# Designing a nanobody against an X8 domain-containing protein

Target, an X8 domain-containing protein: MAKSTSSLVFLFIFPLLLSCNNLGRNVKFAYGLEAQKSWCVAKPSSSDSTLENNIQYACSILGDCKMIQPGGSCFDPNNLLNHASVVMNQYYAFSGGNGWNCYFAGSGLIAVSDPSYDNCKYA

Starting nanobody, numbered sequentially rather than by an antibody scheme: QVQLVESGGGLVQAGGSLRLSCAASGSLSSFDVVGWYRQAPGKERELVAAINIGSGKTYYADSVKGRFTISRDNAKNTVYLQMNSLKPEDTAVYYCAAPERYVPKLYWGQGTQVTVSS

All structures and binding effects described here are computer predictions, not measurements.

## Trial 1

Q: The starting nanobody is the first template, the best design so far. What happens with the replacements D32F in CDR1 and R101L in CDR3?

A: Predicted binding is much weaker, and the template stays. Binder D32 hydrogen-bonds to target W100 and N101, and both D32 and binder R101 lie against W100. The variant cannot be placed reliably on the target. Neither new side chain can form hydrogen bonds, which may matter at this partly polar patch.

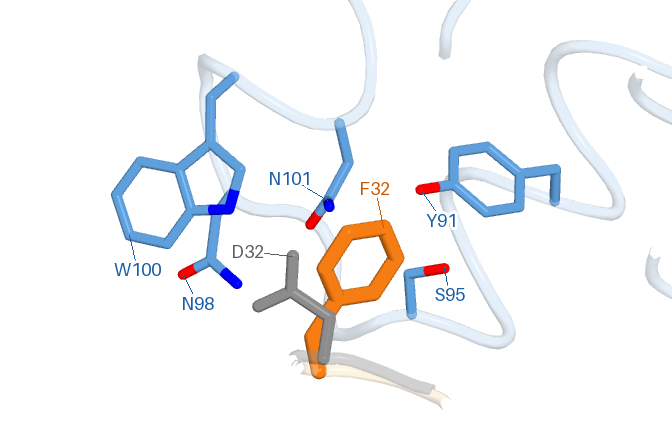
D32F overlaid on the template's pose near target W100 and N101, with the old side chain gray, the new one orange and target residues blue. Each close-up shows one of several predicted models, with close polar atoms joined by dashes; the discussion ignores those that don't recur across predictions.

## Trial 2

Q: How does the template respond to P99L, R101F and V103R, all in CDR3?

A: The trio weakens predicted binding and is dropped. Binder P99 nestles against target Y57, I61 and Y91, R101 leans on target W100, and V103 only grazes the target. Larger side chains could crowd the loop, but the variant's pose is too uncertain to tell.

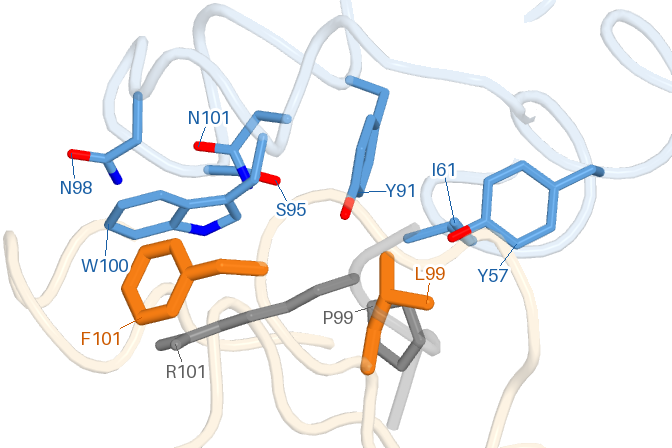
P99L and R101F overlaid on the template's pose, with target Y57, I61, Y91 and W100.

## Trial 3

Q: What follows from N52S in CDR2 together with E100D in CDR3?

A: Predicted binding is stronger, so this becomes the template. Binder N52 hydrogen-bonds to the backbone of target F94 and S95, whereas serine bonds to F94 and also rests against it. Binder D100 keeps the backbone hydrogen bond to target Y57, while framework Y37 loses its bond to target I61. The smaller serine may sit more snugly, though the contacts do not clearly explain the gain.

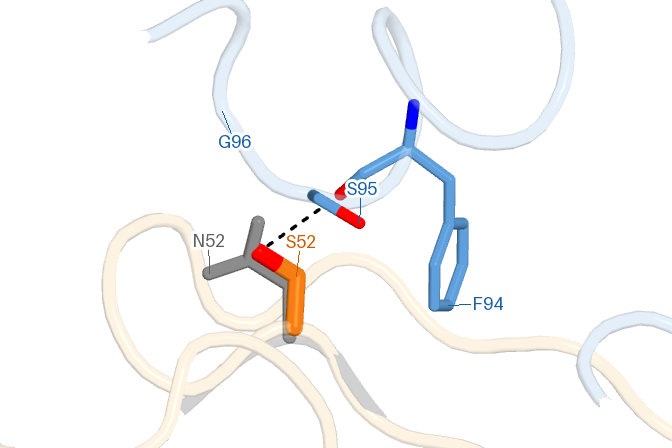
N52S beside target F94, S95 and G96.

## Trial 4

Q: What is the effect of K57R in CDR2 with R101A and P104F in CDR3?

A: Much weaker binding is predicted, and the template is retained. Binder K57, R101 and P104 rest on target F94, W100 and Y57, respectively. Alanine removes most of the side chain facing W100, and phenylalanine swaps a rigid proline for a bulky ring. Without a dependable pose, the loss cannot be traced to one replacement.

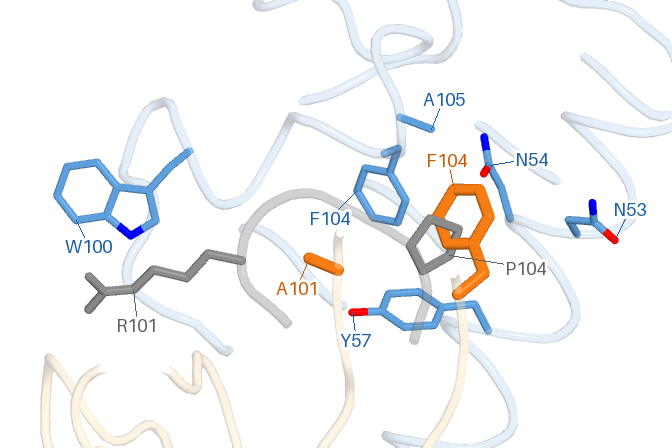
P104F and R101A with target Y57, W100 and F104.

## Trial 5

Q: How do the neighboring CDR2 replacements K57H and T58K fare?

A: They leave predicted binding far weaker and are discarded. Binder K57 lies along target F94, which T58 hardly reaches. Histidine lacks lysine's long, flexible chain and may cover that ring less well, but the variant yields no trustworthy pose in which to check.

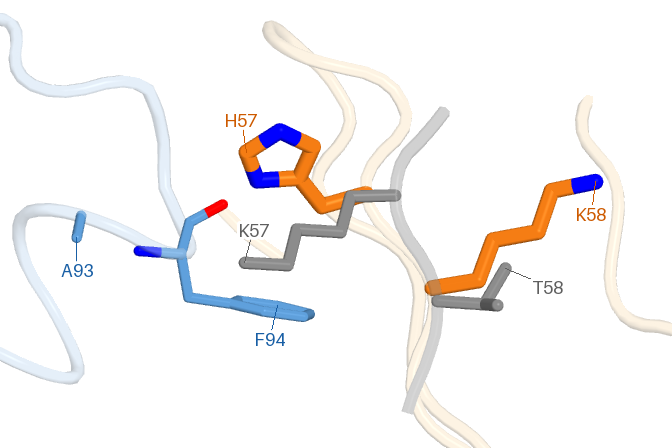
K57H and T58K near target A93 and F94.

## Trial 6

Q: What comes of pairing V33P in CDR1 with S52D in CDR2?

A: The template stands, because predicted binding is much weaker. Binder V33 touches target F94 and S95, and S52 hydrogen-bonds to the F94 backbone. Proline could distort CDR1, and a short aspartate could press its charge against backbone carbonyls. Both ideas are conjecture, since the pose is unresolved.

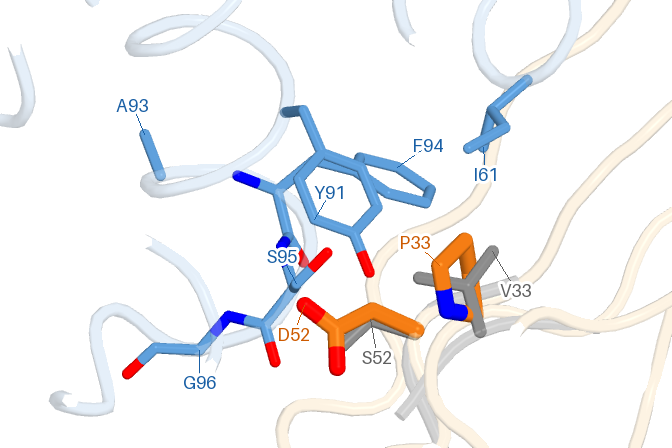
V33P and S52D overlaid on the template's pose, with target Y91, F94 and S95.

## Trial 7

Q: What does R101E in CDR3 do on its own?

A: This replacement makes predicted binding much weaker and is not kept. Binder R101 lies against target W100, while the glutamate variant has no reliable pose. Arginine offers a long chain and a flat, positive tip, both suited to a tryptophan ring. A shorter, negative side chain plausibly loses those advantages.

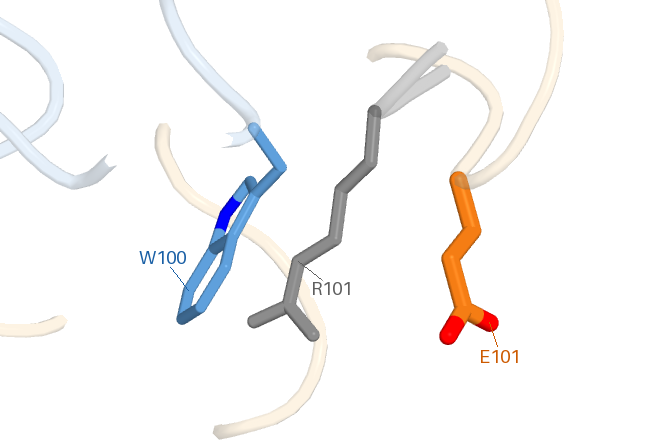
R101E overlaid on the template's pose beside target W100.

## Trial 8

Q: How does the single CDR2 replacement Y59L turn out?

A: Predicted binding is much stronger, giving a new template. Binder Y59 spreads over target L62, G63, D64 and F94, while leucine touches just L62 and F94. A compact hydrocarbon side chain probably fits these nonpolar partners better than a large ring with a hydroxyl. A broader footprint is not necessarily a better one.

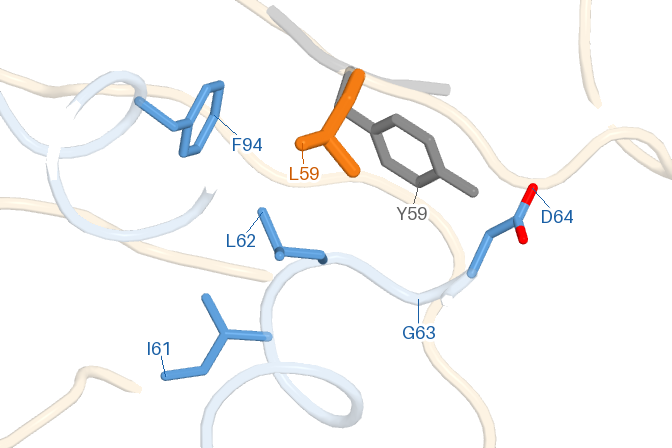
Y59L among target L62, G63, D64 and F94.

## Trial 9

Q: What results from K105S in CDR3?

A: Binding is predicted to be weaker, so the lysine stays. Both lysine and serine merely brush target Y57, and the contacts leave the loss unexplained. An indirect effect on loop shape or charge is possible.

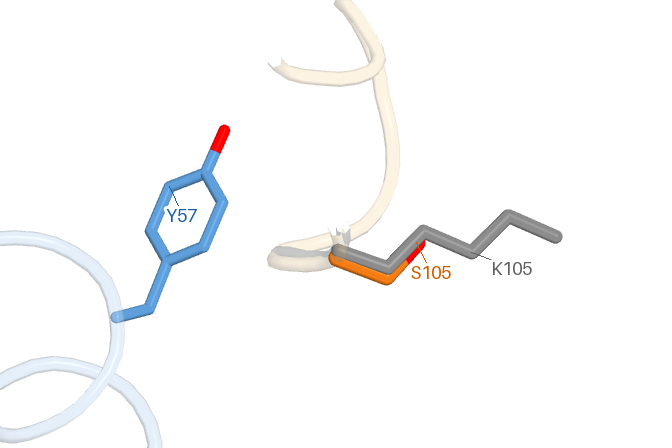
K105S near target Y57.

## Trial 10

Q: What if L59Y in CDR2 is combined with P99A in CDR3?

A: The pair gives weaker predicted binding and is set aside. Binder Y59 keeps contact with target F94 but trades L62 for G63. Binder A99 retains Y57 while losing I61 and Y91, which binder V33 and D32, respectively, take up. Given trial 8, the returning tyrosine is the likely cost, though alanine's own effect is not separated.

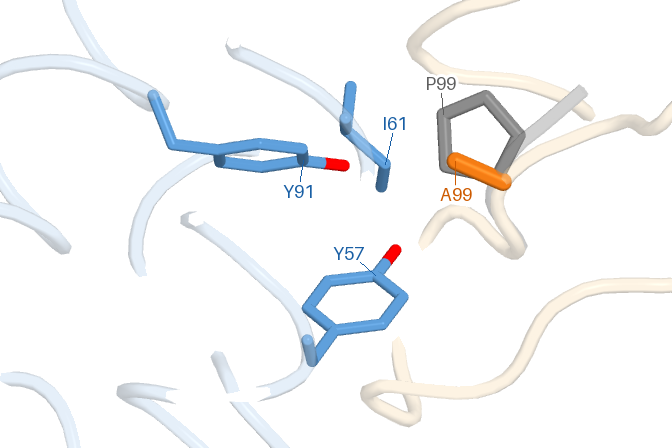
P99A with target Y57, I61 and Y91.

## Trial 11

Q: Where do D32Y in CDR1 and R101L in CDR3 lead?

A: Predicted binding ends up far weaker, and the template is unchanged. Binder Y32 lies against target W100 and N101 but makes neither of aspartate's hydrogen bonds. Binder L101 scarcely reaches W100, and the binder's Y37 and S52 also lose packing. Hydrophobic bulk seems a poor substitute for the original pair.

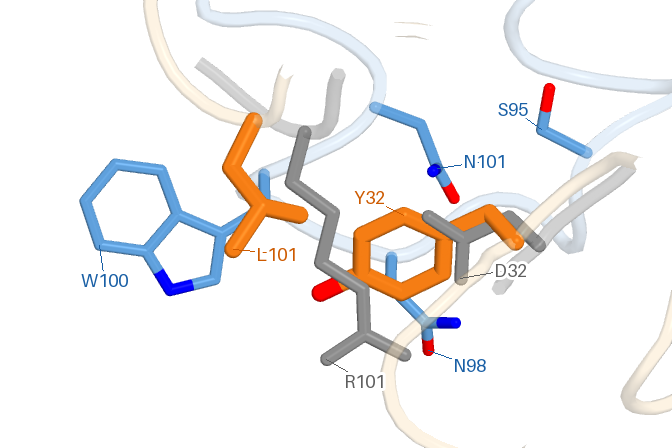
D32Y and R101L near target W100 and N101.

## Trial 12

Q: What is the outcome of D32G in CDR1 with Y102V in CDR3?

A: Weaker predicted binding rules out this pair. Glycine gives up the hydrogen bonds from binder D32 to target W100 and N101. Binder V102 keeps tyrosine's contact with target Y103 and its backbone bond to A105, but no longer reaches W100. Binder D100 also loses its bond to target Y57. Stripping two partners from W100 may account for the decline.

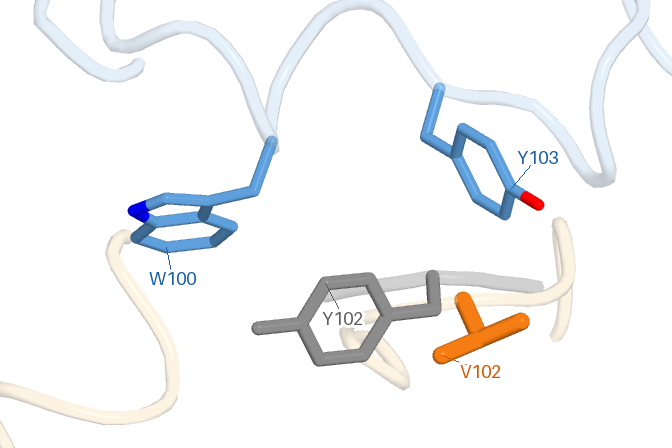
Y102V beside target W100 and Y103.

## Trial 13

Q: How does P99A perform alongside V103I in CDR3?

A: Stronger binding is predicted, and both replacements enter the template. Binder A99 keeps only target Y57, and I103 makes less contact with target A105 than valine does. As in trial 10, binder V33 gains target I61, and D32 shifts a hydrogen bond from W100 to Y91. The smaller alanine may make room for CDR1, though a contribution from isoleucine cannot be excluded.

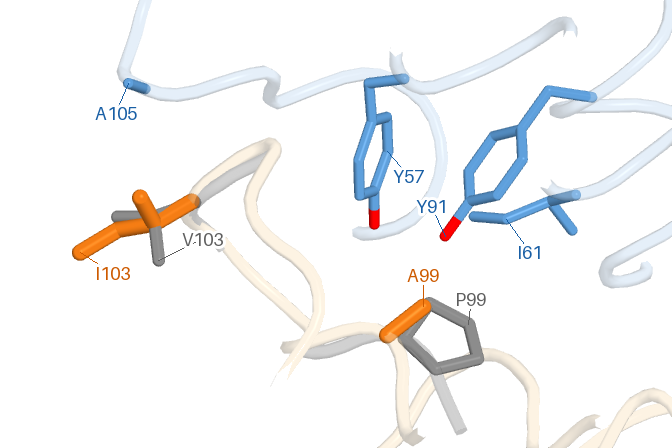
P99A and V103I with target Y57, I61, Y91 and A105.

## Trial 14

Q: What do S52E in CDR2 and P104M and L106V in CDR3 do together?

A: They make predicted binding stronger and are carried forward. Binder E52 exchanges serine's backbone bonds to target F94 and S95 for hydrogen bonds to W100 and N101, a reach the shorter aspartate of trial 6 may lack. Binder M104 keeps target Y57, F104 and a backbone bond to N53, trading A105 for N54. Binder V106 adds target S60 to Y57 and I61, while framework Y37 moves from S60 to I61. Any of these changes could contribute.

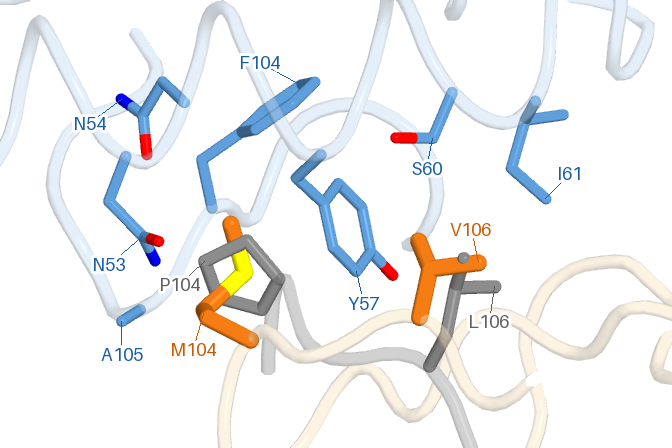
P104M and L106V with target N54, Y57, S60, I61 and F104.

## Trial 15

Q: What happens when V33G in CDR1 accompanies S55A in CDR2?

A: Predicted binding becomes much weaker, so the template holds. Binder V33 now sits against target I61 and Y91, whereas S55 only skims N98 and W100. The variant has no dependable pose. Losing valine's nonpolar bulk is the more obvious suspect, but it is not tested alone.

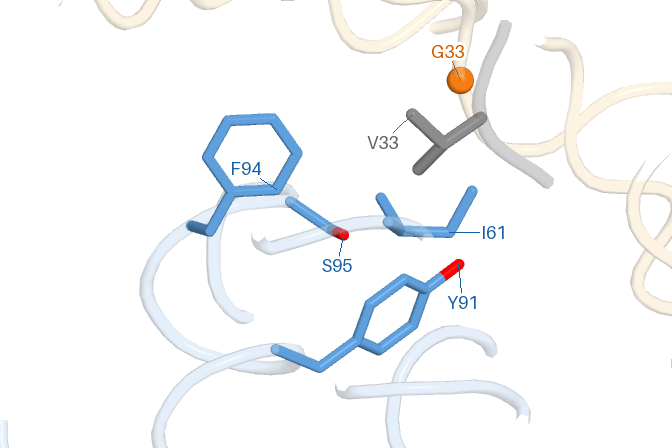
V33G near target I61 and Y91.

## Trial 16

Q: How do D32E in CDR1, S55T in CDR2 and V106I in CDR3 compare with the template?

A: Their predicted binding is far weaker, and none is adopted. Binder E32 preserves the hydrogen bonds to target Y91 and N101, T55 remains peripheral, and I106 loses target S60. Binder E52 loses target W100 and L47 loses F94, although V33, K57 and R101 gain contacts. These conservative replacements may disturb a close fit, but the contacts do not fully explain so large a loss.

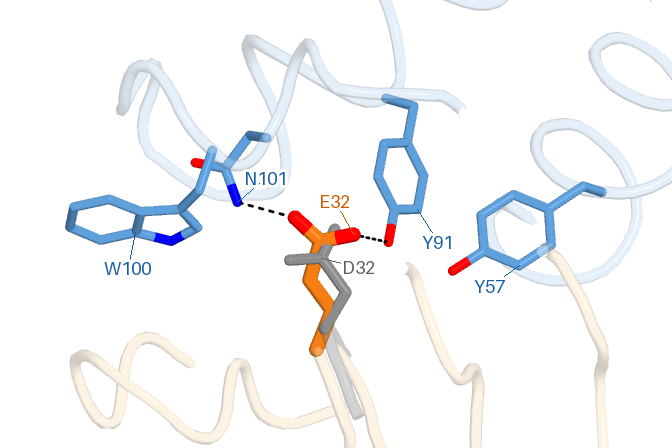
D32E with target Y91, W100 and N101.

## The final design

The best design comes from trial 14. It carries N52E, Y59L, P99A, E100D, V103I, P104M and L106V relative to the start, with a confidently modelled interface and much stronger predicted binding.

Final sequence: QVQLVESGGGLVQAGGSLRLSCAASGSLSSFDVVGWYRQAPGKERELVAAIEIGSGKTLYADSVKGRFTISRDNAKNTVYLQMNSLKPEDTAVYYCAAADRYIMKVYWGQGTQVTVSS

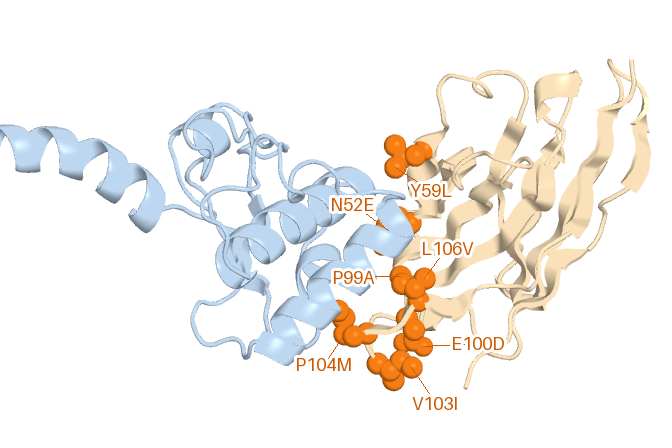
The final complex, with the target pale blue, the binder pale orange and side chains that differ from the start as orange spheres.

## What this target wants from a binder

The predictions favor nonpolar cover for the target's helical residues. Target F94 is met by binder L47, A50 and L59, with leucine clearly preferred to tyrosine at 59. Target Y57, I61 and Y91 are covered by binder V33, A99, M104 and V106, though the last three arrive only in combinations.

Around that core, the predictions favor polar side chains of suitable length. Binder D32 hydrogen-bonds to target Y91 and N101, and E52 to W100 and N101. Binder Y37 and K57 bond to the target backbone at I61 and F94, and framework E44 forms a salt bridge with target K66.

The clearest replacements to avoid are R101E and K105S, each unfavorable alone, even though neither original residue is a main contact in the final model. Every variant that replaces binder D32, V33, K57, R101 or Y102 has weaker predicted binding, mostly amid other changes, so the predictions favor leaving these residues in place.